# Designing a minibinder against holo-[acyl-carrier-protein] synthase

A lone tryptophan stood out in this binding site, among aliphatic side chains, several arginines and a glycine-rich loop. It belonged to the target, holo-[acyl-carrier-protein] synthase from Actinomycetes. All structures and binding outcomes described here were computational predictions, and none came from an assay.

Target sequence: MDGRVGIDLVPFGRVRQLTAGGDGAALRRMLSEAEIALCRPESGWDIAGVAGRLAAKEAVFKTLRVPGQVLPWLGIEILKDGGGWPVVRLTGRAAQLARDAGIEQVDVSITHDEPFAVAVAFGVGTPVRHAARPPRA

Starting minibinder, 90 residues: GKKLKDKLSKITEYGNGLVVEIELSVKDDEIILESSLYQNGEDVLDDKPLKSKNKEKVKQELREIALFYNMYPGFKNIKKLVDKFIKLLD

The binder's first helix supplied most of the starting interface, with F68 lying against target A26, R29, M30 and W73. Its third strand and a neighboring loop reached target V70. Each design was made from, and compared with, the best sequence so far, called the parent sequence.

## 1. Y38F and S52Y

Binder Y38, in strand 3, and S52, in strand 4, had no lasting target contact. Replacing them was predicted to weaken binding, so the parent sequence stayed. Y52 only grazed target D23 and A25. Elsewhere, binder K57 gained a salt bridge to target D23, while binder E61 lost one to target R29. These mixed changes offered no clear explanation.

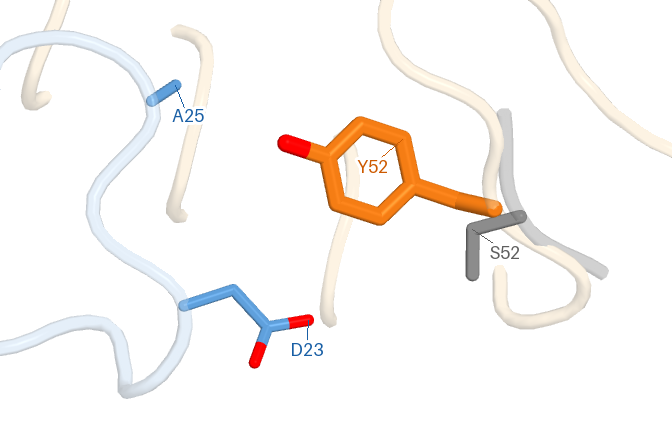
S52Y near target D23 and A25, with the old binder laid onto the new pose (old side chain gray, new orange, target residues blue). Here and below, any dashes link polar atoms that lie close in one sampled model; only those that persist from model to model count as bonds in the text.

## 2. L37Y, F68W and N70E

In strand 3, L37 rested on target V70. In helix 1, F68 met target A26, R29, M30 and W73, while N70 brushed target R14. Predicted affinity was far lower, and the design was discarded. The binder could not be placed reliably. Larger rings may have crowded the interface, but no single replacement could be blamed.

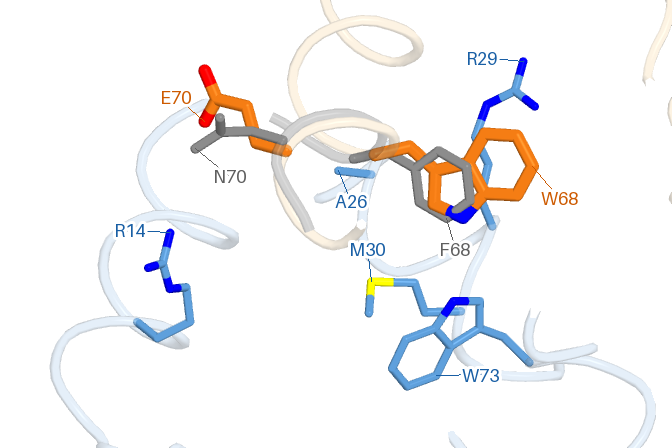
F68W and N70E with target R14, A26, R29, M30 and W73.

## 3. G17N and D47P

Binder G17, in strand 2, had no regular partner, whereas loop residue D47 formed a salt bridge with target R29. Predicted binding was improved, and both replacements entered the parent sequence.

N17 stayed clear of the target, and P47 lay against target R29 without the charge pairing. Binder S35 gained a hydrogen bond to that arginine, and Y14 reached target P67 and G68. Proline restricts the backbone and may have shaped the loop favorably, although its effect was not separated from that of G17N.

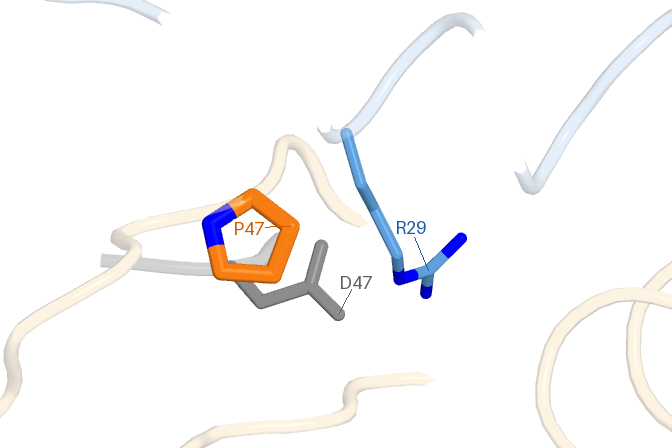
D47P beside target R29.

## 4. M71T and Y72L

Near the end of helix 1, M71 contacted target R14, Q17 and L18. Y72 hydrogen-bonded to target R14 and leaned on target M30 and W73. The replacements were predicted to destabilize the complex and were dropped. T71 scarcely reached target R14, and L72 held no persistent contact, suggesting that the shorter side chains could not span the gap.

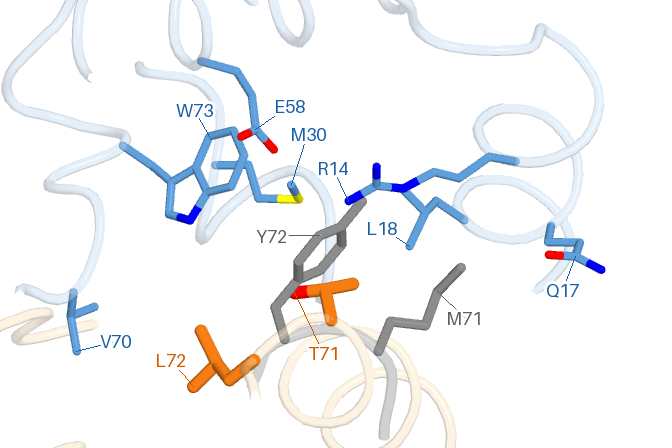
M71T and Y72L with target residues including R14, L18, M30 and W73.

## 5. Y72I

This design changed only Y72, the partner of target R14, M30 and W73. Predicted affinity was lower, so tyrosine stayed. I72 maintained none of those contacts. Isoleucine is hydrophobic but short and branched, so the position probably needed the reach and broad face of a ring.

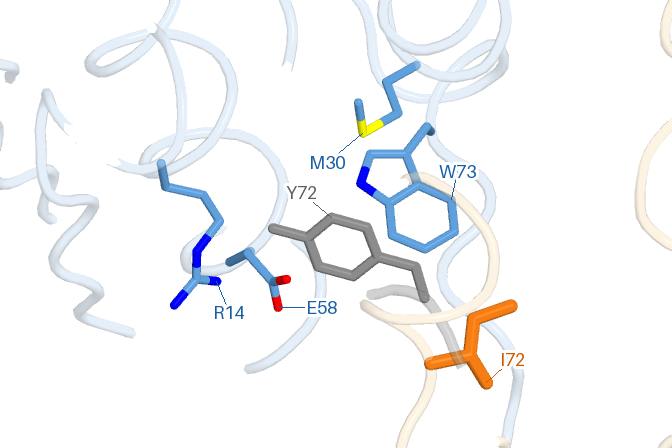
Y72I with target R14, M30, E58 and W73.

## 6. V44T, E64Y and F68S

Binder loop residue V44 touched target V70. In helix 1, E64 hydrogen-bonded to the backbone of target G24, A25 and A26, and F68 covered target A26, R29 and M30. Predicted binding was greatly reduced, and nothing was kept. No dependable bound arrangement emerged. Trading a phenyl ring for small, polar serine was a plausible cause, though the other replacements could have contributed.

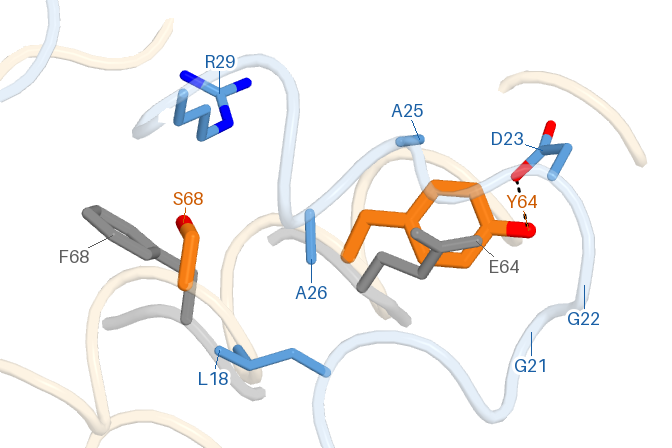
E64Y and F68S with target residues including G21, A25, A26 and R29.

## 7. P47W and I65D

Both P47 in the binder loop and I65 in helix 1 lay against target R29. Predicted binding was essentially unchanged, and the parent sequence stood. W47 still met the arginine, and D65 formed a salt bridge with it, but binder S35 lost its hydrogen bond there. Gains and losses may have cancelled.

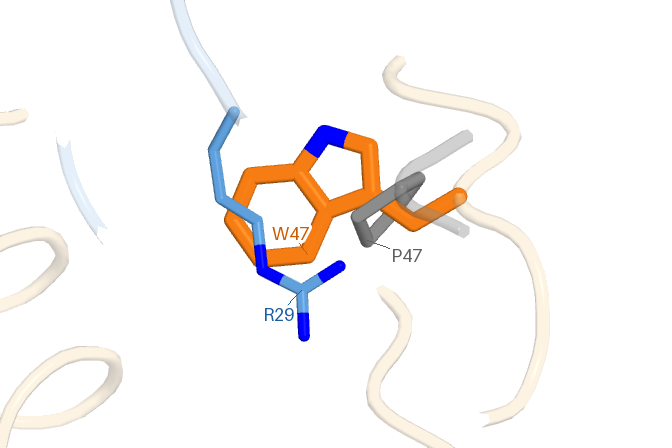
P47W beside target R29.

## 8. E42M, P47E and F68M

Binder loop residue E42 formed a salt bridge with target R93, P47 touched target R29, and F68 covered target A26, R29 and M30. The combination was predicted to weaken binding sharply and was set aside.

M42 lost its bridge, E47 gained one to target R29, and M68 retained the ring's partners. Binder E61 also lost a bridge to target R28. Flexible methionine may have filled the space less well than phenylalanine, but the lost polar contacts were another possible cause.

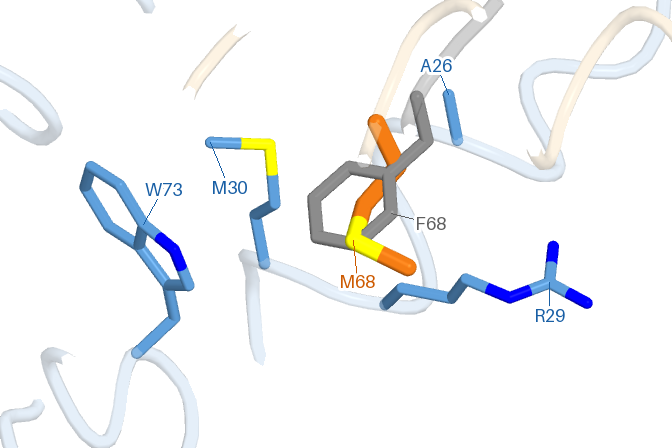
F68M with target A26, R29, M30 and W73.

## 9. P73Y

Binder P73, in helix 1, made no sustained target contact. Tyrosine there was predicted to strengthen binding and joined the parent sequence. The new ring settled against target V70, and the residue hydrogen-bonded to target W73. This lone replacement earned the credit, probably because tyrosine offered both a nonpolar face and a hydroxyl.

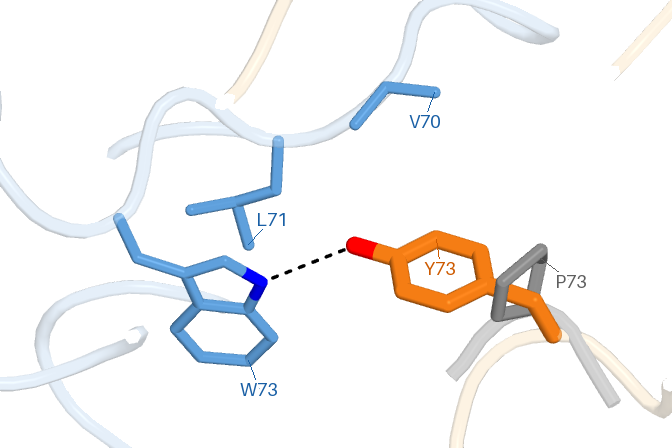
P73Y with target V70, L71 and W73.

## 10. V44W, F68R and Y73A

Binder V44 contacted target V70 and R93, F68 covered target A26, R29 and M30, and Y73 engaged target V70 and W73. Replacing them was predicted to destabilize the complex severely, so all three were retained. The variant's placement was too uncertain to read contacts. Possible causes included crowding by tryptophan, a positive charge beside target R29, and loss of the existing rings.

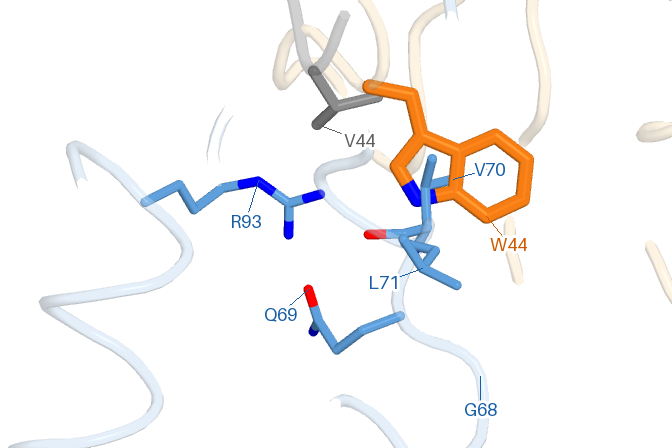
V44W, with the variant laid onto the earlier design's pose, near target G68, Q69, V70, L71 and R93.

## 11. M71K and K84E

Binder M71 lay along target R14, Q17 and L18, while K84 in helix 2 had no stable partner. Predicted affinity was about the same, and neither replacement was adopted. K71 only skimmed target Q17, but binder V44 and L45 gained contact with target P72. Methionine's contacts were apparently dispensable or compensated for.

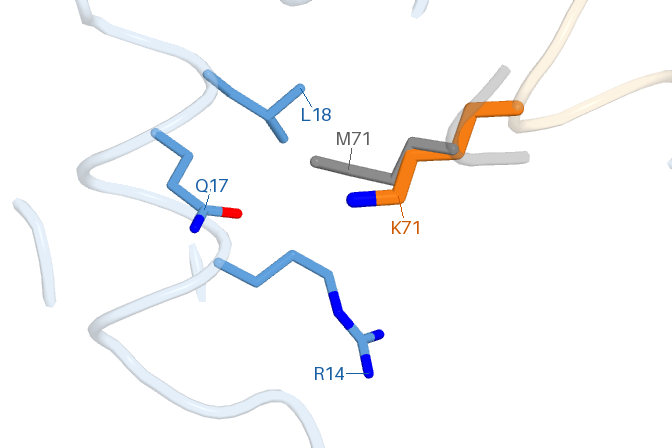
M71K with target R14, Q17 and L18.

## 12. Q39W, L45V and Y72N

In strand 3, Q39 hydrogen-bonded to target Q69 and the backbone of target V70. Binder loop residue L45 made only glancing contacts, and Y72 rested on target R14, M30 and W73. Predicted binding was reduced, leaving the parent sequence in place.

W39 stayed against the same target loop, bonding to the backbone of its G68. N72 kept only target W73, to which binder Y73 lost its hydrogen bond. Removal of the Y72 ring was a likely contributor, given design 5.

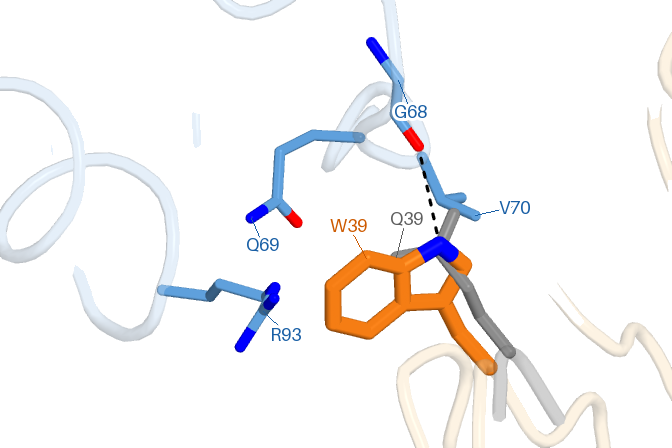
Q39W with target G68, Q69, V70 and R93.

## 13. P47Y, I65E and Y72A

Binder P47 and I65 adjoined target R29, and Y72 met target R14, M30 and W73. This set was predicted to weaken binding and was not carried forward. Y47 hydrogen-bonded to the backbone of target R29, and E65 paired with its charge, but A72 hardly reached target M30 and W73. Extra bonds to the arginine seemingly could not make up for the missing ring.

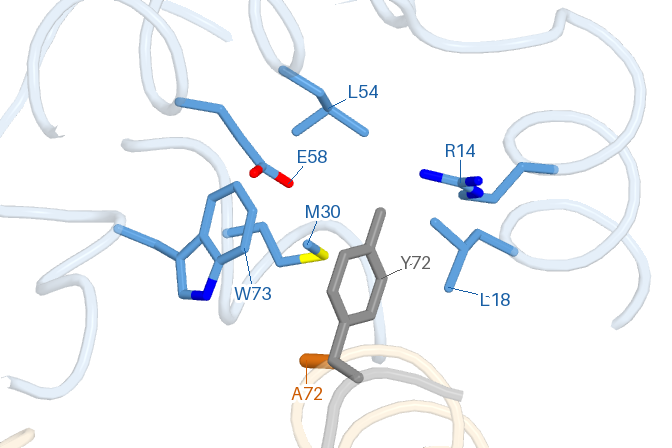
Y72A with target residues including R14, M30 and W73.

## 14. N16G, S52Q and E61D

In strand 2, N16 hydrogen-bonded to the backbone of target G68. Binder S52 had no regular partner, and E61 in helix 1 touched target A25 and formed a salt bridge with target R29. Predicted affinity was higher, and this became the parent sequence.

G16 lost its contact, Q52 grazed target D23, and D61 kept target A25 but sat near the like charge of target D23. Those changes did not explain the gain. It may have arisen nearby, where binder L50 settled onto target A25 and R29, and binder E64 bonded to the backbone of target G21.

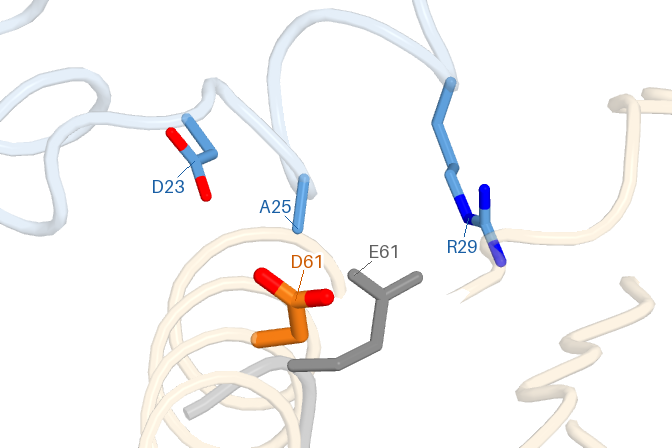
E61D with target D23, A25 and R29.

## 15. L45K and L50M

Binder L45 lightly touched target V70, L71, W73 and L74, while L50 in strand 4 covered target A25 and R29. Predicted binding hardly changed, so both leucines stayed. K45 brushed target L74, and M50 met target D23, A25 and R28. This region seemed to accept alternative packing.

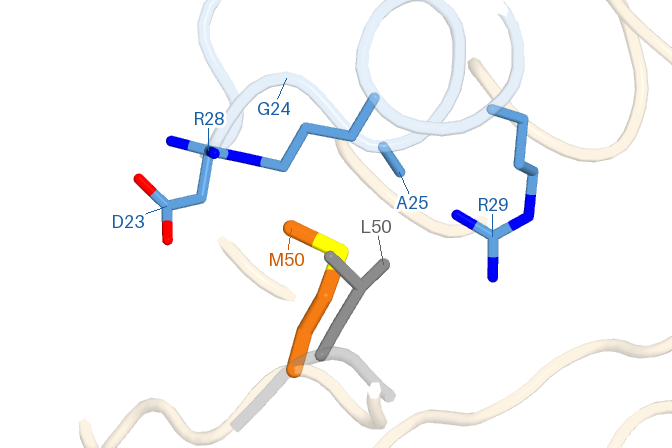
L50M with target D23, G24, A25, R28 and R29.

## 16. Y14H, P47Q and E64Y

In the binder loops, Y14 lay on target P67 and G68, and P47 on target R29. Binder E64 hydrogen-bonded to the backbone of target G21, G22 and A25. Predicted affinity remained similar, and the parent sequence was kept.

H14 lost contact, while Q47 hydrogen-bonded to target R29. Y64 spread over target L18, A20, G21 and G22, retaining the backbone bond to G21. The new interactions may have balanced those lost.

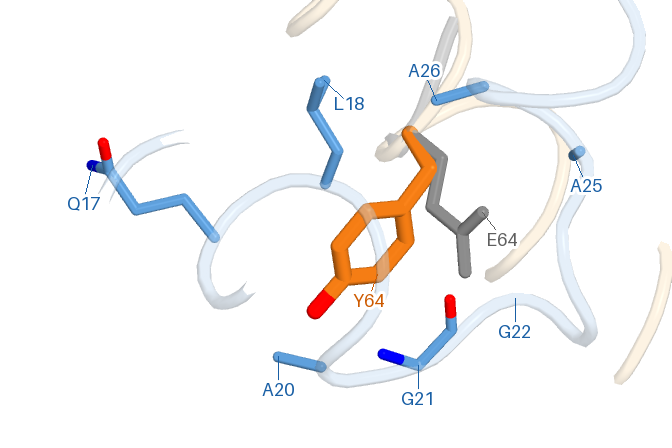
E64Y with target residues including L18, A20, G21 and G22.

## The resulting binder and the target's preferences

Design 14 was the best overall, with predicted binding greatly improved over the start. It carried N16G, G17N, D47P, S52Q, E61D and P73Y.

Final sequence: GKKLKDKLSKITEYGGNLVVEIELSVKDDEIILESSLYQNGEDVLDPKPLKQKNKEKVKQDLREIALFYNMYYGFKNIKKLVDKFIKLLD

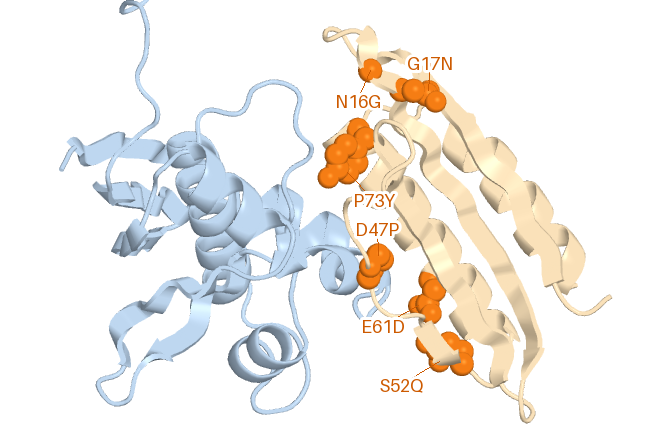
The final complex, with the target pale blue, the binder pale orange and side chains that differ from the start as orange spheres.

The predictions favored an aromatic cluster on binder helix 1: F68 against target A26, R29 and M30, Y72 against target R14, M30 and W73, and Y73 against target V70 and W73. Single replacements supported both tyrosines. Every design that replaced F68 had far lower predicted affinity, although each carried other changes too.

Around this cluster, the modelled interface used nonpolar L37 and V44 against target V70, and P47 and L50 against target R29. Polar Q39 and E64 bonded to the target backbone. Binder positions 47, 50, 64, 65 and 71 tolerated alternatives in some combinations.

The predictions argued against shrinking Y72, exchanging F68, or expecting an added salt bridge to target R29 to be enough. They favored keeping the three rings in place, with nonpolar packing and backbone hydrogen bonds around them.